Nanobody variants against flavodoxin

Target sequence, flavodoxin: MRALVVYESMFGSTRIIAEAIAIGLSTQGVDVEASEVGTTSPRVEDDIDLLVVGAPTHTFTLSRPQTRSAAADQAAAPLVSTGMGLREWLNKLPRGGDMAVAAFDTHADKKVPGSASRAAHRRLRRRGYRAVLPAECFYVAGMQGPLVDGEIDRARTWGAELAITLQQSHGARATG

Starting nanobody (VHH) sequence: EVQLVESGGGLVQAGGSLRLSCVASGILLSEDDNAWYRQPPGNERDWVATIIDDGTAYADSVKGRFTVSRDNAKNTLYLQMNSLEPEDTATYYCWDDDDDIWGQGTLVTVSS

This is the structural model for those sequences.
């Protein structure tokens, strides 16, 4: 079973969560790679069983070029993701297939409706993909971090849950 | 072809009200997340309000004065703007998140 974790990250928090999810998947025997969105082809290989996508929340949704530019203007150092965001990457993802999907985000204010993971989850569903679990939010103290205590551990646990859920579904569907 | 067309802007005195409309074609607004943005003269586009299946959200500067709503039968997004202030002067844009599509904008001018 192979998984690909594709992430957009501005200040590093989303990258850390993506890497923790990948560790969680690997503890369940999944062959997993975490890759920055700007360096990852949206033509995902046919042998990927699980695609996990993640991005920071900008207001209520996925980033746009304007919001990425605004983040860059506030940064003391280059952003992790300096090219296209997850929004543009998902727009290029082919429709349909047997690949399962999941979405996560980093979010600073959990009281505001909407999130990057909800937006990504909707885009994946529109393209015909089946989600393994509901979209998940991981919380940061502020725009530039740090991650709220316990969120890295929670991300590892969520990665393991993705693997277990998919392996149970895969075993039930196919015995040959 | 997806299109969003805003209307209802104009000149209004401070304390007044306006209702903006955004008619969509080529998509169903009810299936997407929708938002209103505004661009004050010489400034960037700022988020105003969002309507999602699970609720609505507002920028702090408009909370309590503006109400976003949607009429699915007419495929139309609305922004009811009450207690208008000169600071609300801007071009208002309808936006669909799923297709990343903007309308042409409608100008609102609030005079003191």
């Amino acid at each position: 079973m192979r998984a690909l974790v594709v992430y957009e990250s501005m200040f590093g928090s989303t990258r850390i969560i993506a890497e923790a999810i990948a560790i969680g998947l690997s503890t369940q025997g999944v062959d997993v790679e975490a890759s920055e969105v700007g360096t990852t082809s949206p033509r995902v290989e046919d042998d990927i069983d699980l695609l996990v996508v993640g991005a920071p929340t900008h207001t209520f949704t996925l980033s746009r070029p304007q919001t990425r530019s605004a983040a860059a203007d506030q940064a003391a150092a280059p952003l992790v993701s300096t090219g296209m965001g997850l929004r543009e990457w998902l727009n290029k993802l082919p429709r349909g297939g047997d690949m399962a999907v999941a979405a996560f985000d980093t979010h600073a204010d959990k009281k505001v409706p909407g999130s990057a993971s909800r937006a990504a989850h909707r885009r994946l569903r529109r393209r015909g993909y089946r989600a393994v679990l509901p979209a998940e939010c991981f919380y940061v103290a502020g725009m530039q971090g740090p991650l709220v205590d316990g969120e890295i551990d929670r991300a590892r646990t969520w990665g393991a849950e993705l693997a277990i859920t998919l392996q149970q579904s895969h075993g039930a569907r196919a015995t040959g | 072809e997806v299109q969003l067309v805003e209307s209802g802007g104009g000149l209004v005195q401070a304390g007044g009200s306006l209702r903006l409309s955004c008619v969509a074609s080529g998509i169903l607004l009810s299936e997407d997340d929708n938002a209103w943005y505004r661009q004050p003269p010489g400034n960037e586009r700022d988020w105003v309000a969002t309507i999602i299946d699970d609720g609505t959200a507002y920028a702090d500067s408009v909370k309590g004065r503006f109400t976003v709503s949607r009429d699915n039968a007419k495929n139309t997004l609305y922004l009811q703007m009450n207690s208008l202030e000169p600071e609300d002067t801007a071009t208002y844009y309808c936006w669909d998140d799923d297709d990343d599509i903007w309308g042409q904008g409608t100008l609102v001018t609030v005079s003191s």

The site on the target combined loop residues T59, F60, T61, R64, V112, P113 and G114 with helix residues Q66, R87, N91, R118, A119, R122, R123 and R126, placing a hydrophobic patch beside many positive charges. Numbering runs sequentially along each chain and follows no antibody scheme.

In the starting nanobody, A35, W47, T50 and W95 lay against target F60, while I52 and A57 met target P113. Binder D33 in CDR1 and D97, D98 and D99 in CDR3 formed salt bridges with target arginines. Each candidate was built on, and compared with, the best design so far, called the parent. All structures, and every gain, loss or neutral result, were computed rather than measured.

I52V/D97N was predicted to be damaging. The shorter V52 still reached target P113 but no longer R118. Binder N97 kept hydrogen bonds to target T61 and R123, but as a neutral amide it gave up the salt bridge to R87. Either loss may have outweighed the added packing against target F60 and T61.

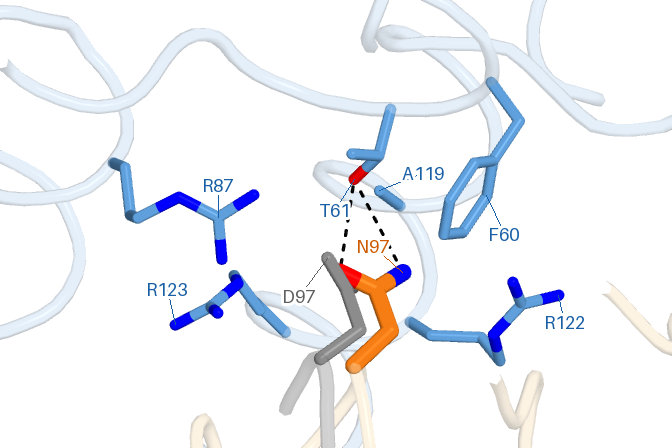
D97N near target F60, T61, R87 and R123, with the old side chain gray, the new one orange and target residues blue. Throughout, dashed lines are the polar contacts of just the one model drawn; the text counts only contacts that most of the models share.

D53R/D100S was predicted to be strongly damaging, and no reliable complex emerged. In the parent, D53 had only grazed target R118 and R122, and D100 had grazed R64 and R87. Removing two negative charges and adding a positive one plausibly made a poor match for so basic a surface.

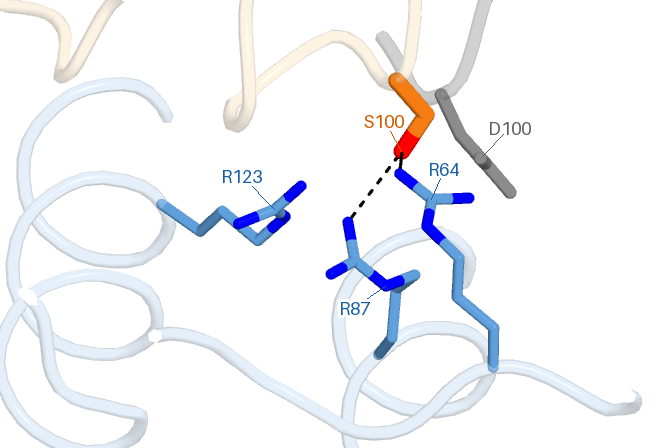
D100S beside target R64, R87 and R123.

The prediction for D33E/D97I was also strongly damaging, with the binder's placement uncertain. Binder D33 had bridged target R118 and R122, and glutamate kept the charge but extended it by one carbon. Isoleucine could replace neither the D97 side-chain hydrogen bond to target T61 nor its salt bridge to R87.

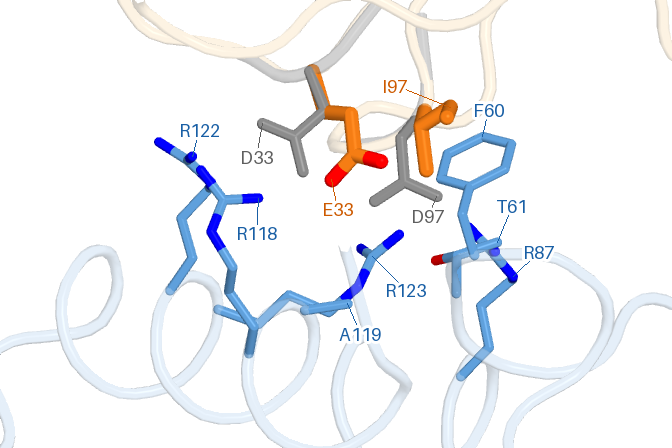
D97I and D33E laid onto the parent's pose, with target T61, R87, R118 and R122.

Candidate I52Q/D97V was predicted to be severely damaging. It had no dependable pose to inspect, but it put a polar group where I52 had rested on target P113, and a nonpolar one where D97 had bonded to target T61 and R87. Both could have been mismatches.

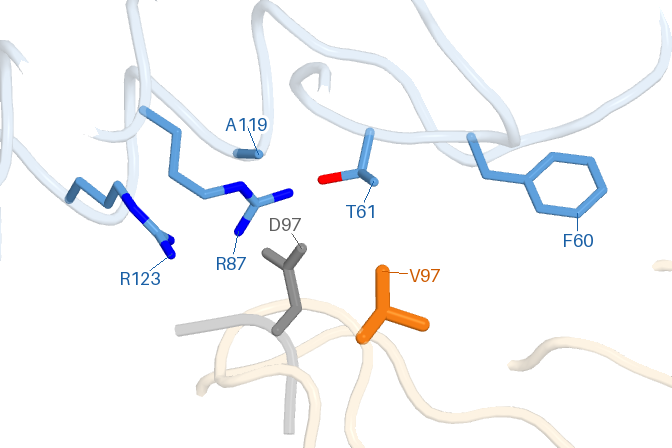
D97V among target F60, T61, R87 and R123.

For D33E/T56I, the predicted effect was strongly damaging, again without a settled complex. Binder T56 had scarcely reached target P113, whereas D33 had paired with target R118 and R122. That made the longer acid the likelier cause, although the swaps were not separated.

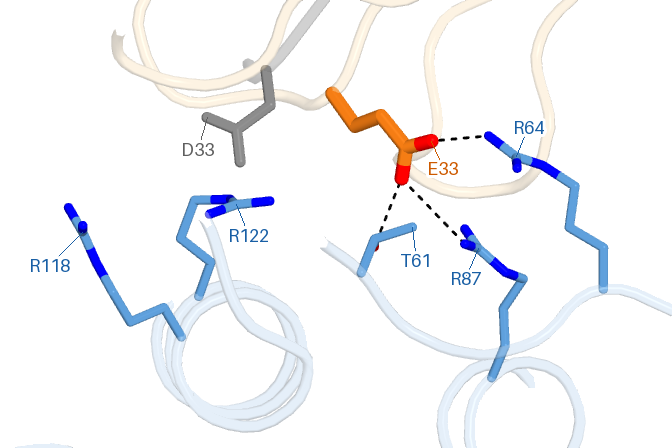
D33E with target R118, R122 and surrounding residues.

T56N/A57G was predicted to be advantageous and became the parent. Binder N56 stayed at the fringe of target P113, and G57 gave up the packing alanine had made there, so local contacts did not explain the gain. Elsewhere, binder E31 gained a backbone hydrogen bond to target R126, W95 met target T61, and D97 added a salt bridge to target R122. A more flexible CDR2 may have let the binder settle differently.

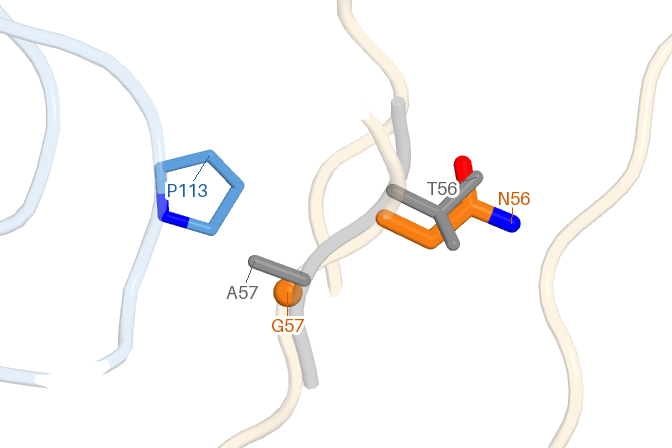
A57G and T56N next to target P113.

On this parent, D32T/D100R was predicted to be strongly damaging, and the binder could not be placed with confidence. Threonine removed the charge with which D32 now paired with target R126. Arginine at binder position 100 probably faced repulsion from target R64 and R87.

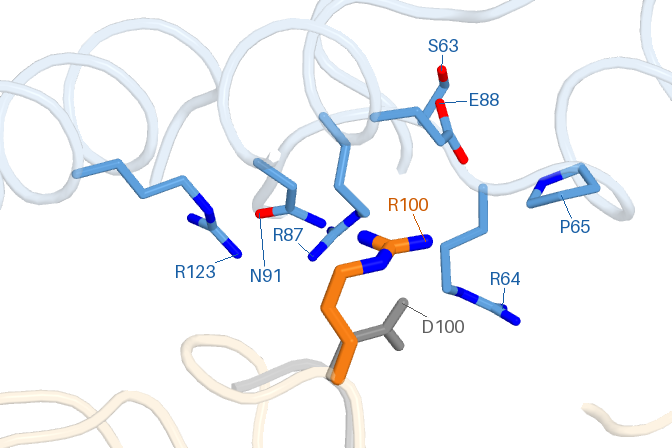
D100R laid onto the parent's pose, near target R64, R87, N91 and R123.

D33E/G57F came out as severely damaging in the prediction and gave no trustworthy pose. The longer acid may again have disturbed the pairing with target R118 and R122. Replacing glycine with a bulky ring could also have crowded target P113 or strained the binder's loop.

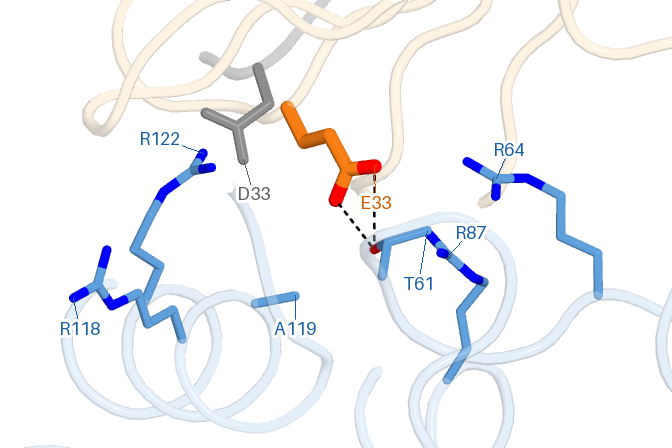
D33E shown with target R118, A119 and R122.

Swapping in D53Q/D97Y was predicted to be strongly damaging and left the complex unresolved. In the parent, D53 formed a salt bridge with target R118, and D97 sat against target F60 and T61 while pairing with R87, R122 and R123. Both charges were removed, and tyrosine was probably too large for the space aspartate had filled.

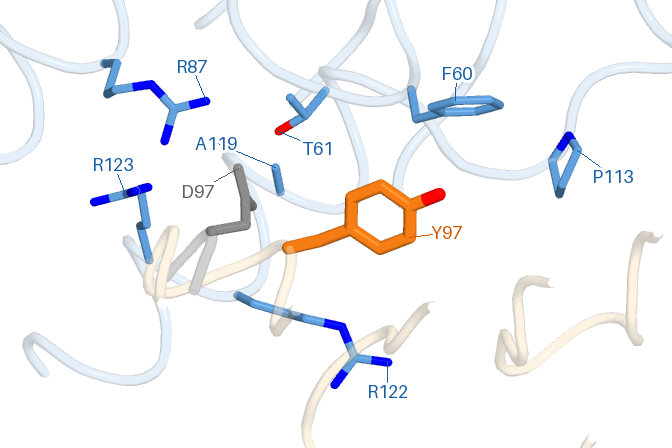
D97Y among target F60, T61, R87, R122 and R123.

E31D/I52T was predicted to be tolerated, with essentially no change, and the parent was kept. Binder D31 preserved the backbone hydrogen bond to target R126, an interaction that need not depend on side-chain length. T52 only skimmed target P113, G114 and R118, where isoleucine had packed against P113, and binder D53 lost its bridge to target R118. The contacts did not show why these losses cost so little.

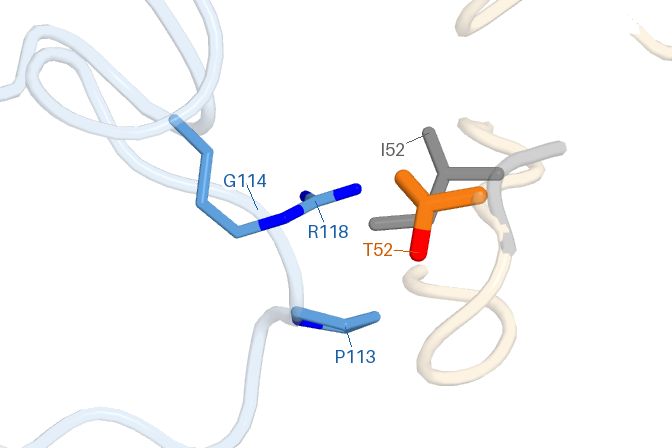
I52T beside target P113, G114 and R118.

N34T/T50I was predicted to be advantageous, and both swaps were carried forward. Binder position 34 made no steady target contact before or after. Where T50 had touched only target F60, I50 spanned F60, V112 and P113, suggesting that a larger nonpolar side chain covered this patch better. Binder D100 also gained a salt bridge to target R87 and a hydrogen bond to N91, and binder E31 a backbone hydrogen bond to target R122. Meanwhile, binder W95 withdrew from target F60, T61 and R87. An indirect contribution from N34T remained possible.

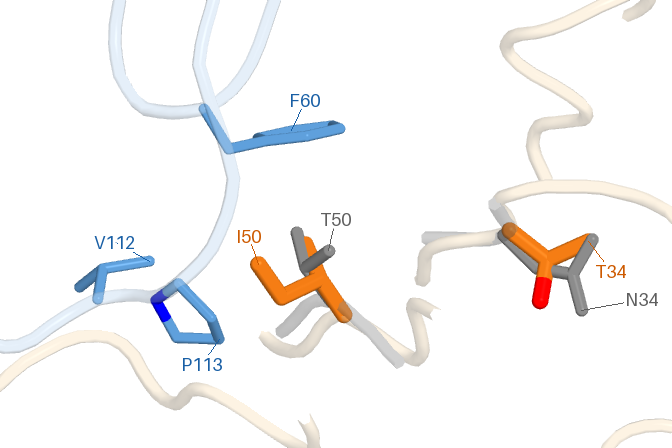
T50I and N34T with target F60, V112 and P113.

The candidate carrying D97E/D100Y was predicted to be strongly damaging, with no reliable pose. Tyrosine removed the charge of D100, which by now paired with target R87 and R123 and hydrogen-bonded to N91. Binder E97 kept its charge but may have been too long to fit against target F60 and T61.

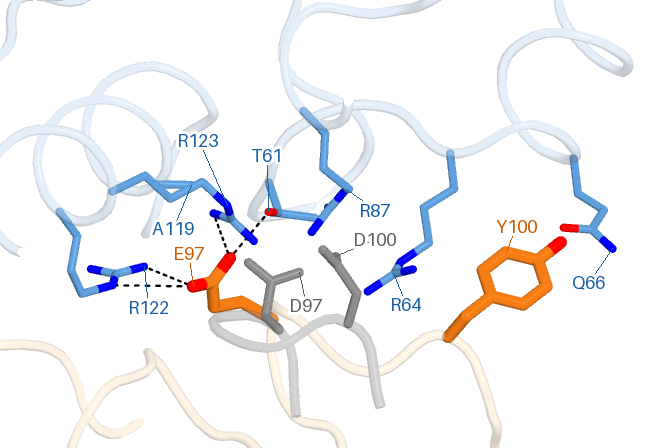
D97E and D100Y near target T61, R64, R87 and R123.

D32A/D100F was likewise predicted to be strongly damaging. Binder A32 lost the salt bridge to target R126 and only brushed R122. F100 lay against target R64 and R87, but this packing apparently did not make up for the aspartate's salt bridges and hydrogen bond. The backbone hydrogen bond between binder R45 and target Q66 also disappeared.

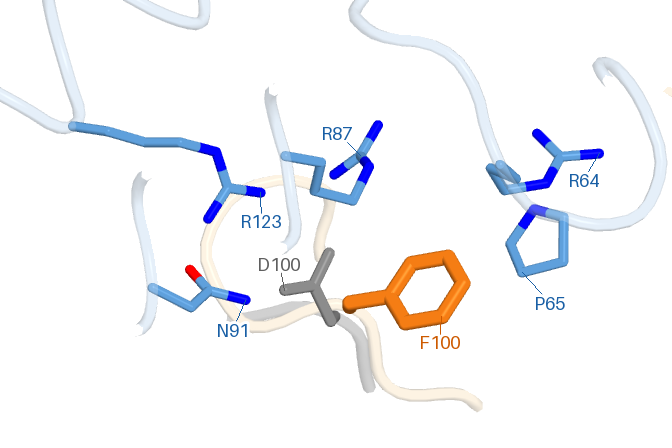
D100F beside target R64, R87, N91 and R123.

With D32E/D100V, the predicted result was severely damaging. Binder E32 retained the bridge to target R126, while V100 kept only packing against target R87. Binder Y37 and W95 gained contact with target F60 as D97 lost it, and binder W102 left target R64. Since position 32 held its interaction, the missing carboxylate at 100 seemed the likelier cause.

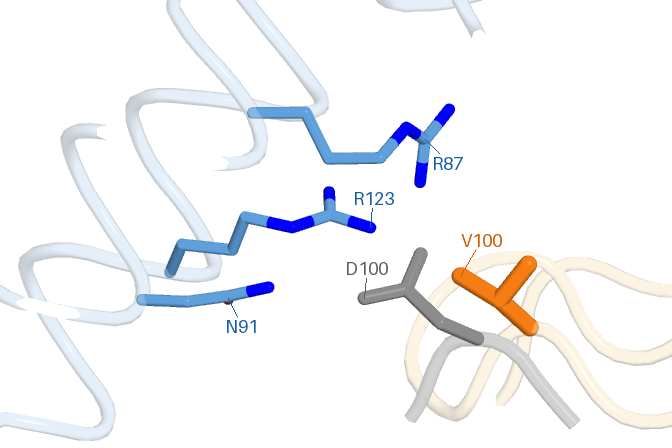
D100V with target R87, N91 and R123.

D32V/N56T was predicted to be advantageous and became the parent, restoring the original threonine at 56. Binder V32 traded the salt bridge to target R126 for a glancing contact with R122, T56 remained marginal to target P113, and binder R45 lost its backbone hydrogen bond to target Q66. These contacts did not account for the improvement. They did suggest that the same losses in D32A/D100F had mattered less than the swap at 100.

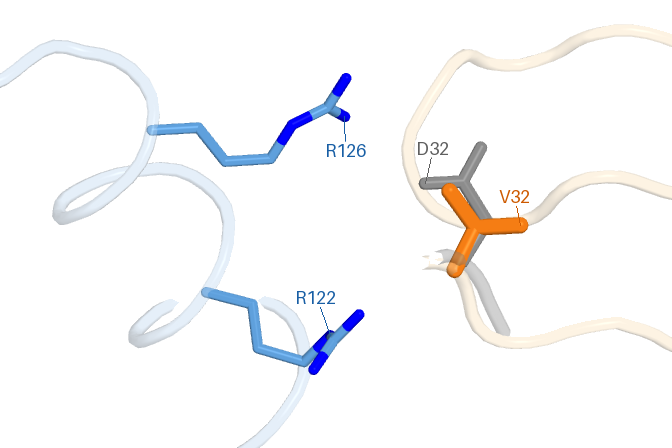
D32V near target R122 and R126.

V32D/I52T was predicted to be strongly damaging, and the parent stayed. Binder D32 recovered its bridge to target R126, but T52 touched only target P113, where isoleucine had also reached F60 and R118. Binder I50 lost target V112, D53 lost target R118, and W95 lost target R64. New contacts from binder W47 and W95 to target F60, and from binder D54 to target R118, apparently did not compensate. I52T had been tolerated in an earlier pair, so either isoleucine mattered more alongside I50, or the reversal at 32 carried much of the cost.

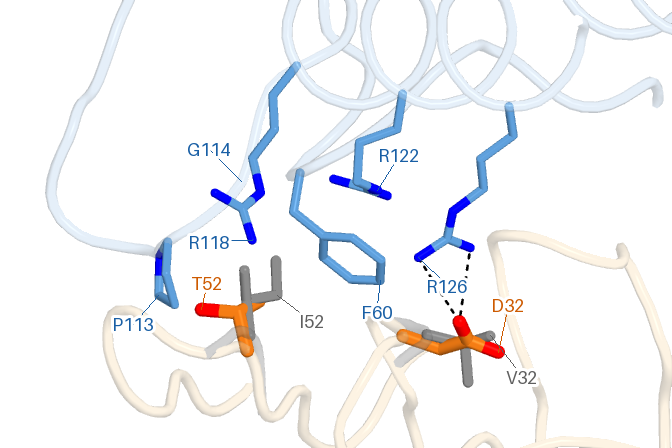
I52T and V32D with target F60, P113, R118 and R126.

The best design overall carried D32V/N34T/T50I/A57G. It was predicted to be far better than the start, with a confidently modelled interface.

Final sequence: EVQLVESGGGLVQAGGSLRLSCVASGILLSEVDTAWYRQPPGNERDWVAIIIDDGTGYADSVKGRFTVSRDNAKNTLYLQMNSLEPEDTATYYCWDDDDDIWGQGTLVTVSS

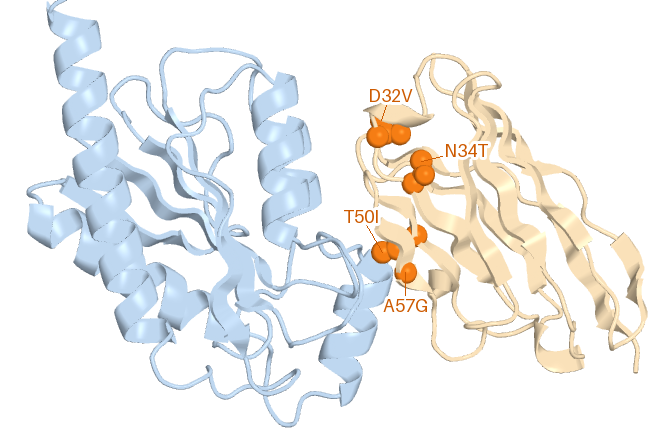
The whole final complex, with the target pale blue, the binder pale orange and side chains that differ from the start as orange spheres.

The predictions favored a binder that met the target's hydrophobic patch with nonpolar side chains. Binder I50 and I52 together covered target F60, V112 and P113, supported by binder Y37 and W47, while binder W95 and W102 lay against target R64. Binder V32, T34 and G57 belonged to favored pairs of swaps, but made little direct contact and were never tested alone.

Against the target's arginines, the predictions favored aspartates in particular places: binder D33 facing R118 and R122, D53 facing R118, D97 facing T61 and R87, and D100 facing R87, R123 and N91. Binder D98 and D99, never varied, paired with target R122 and R126. Not every salt bridge was needed, as binder position 32 showed. However, every candidate that changed binder 33, 53, 97 or 100 fared worse, though always with a second swap present. The predictions therefore argued against neutral, bulky or positive replacements for those acids, and at 33 and 97 even against lengthening aspartate to glutamate.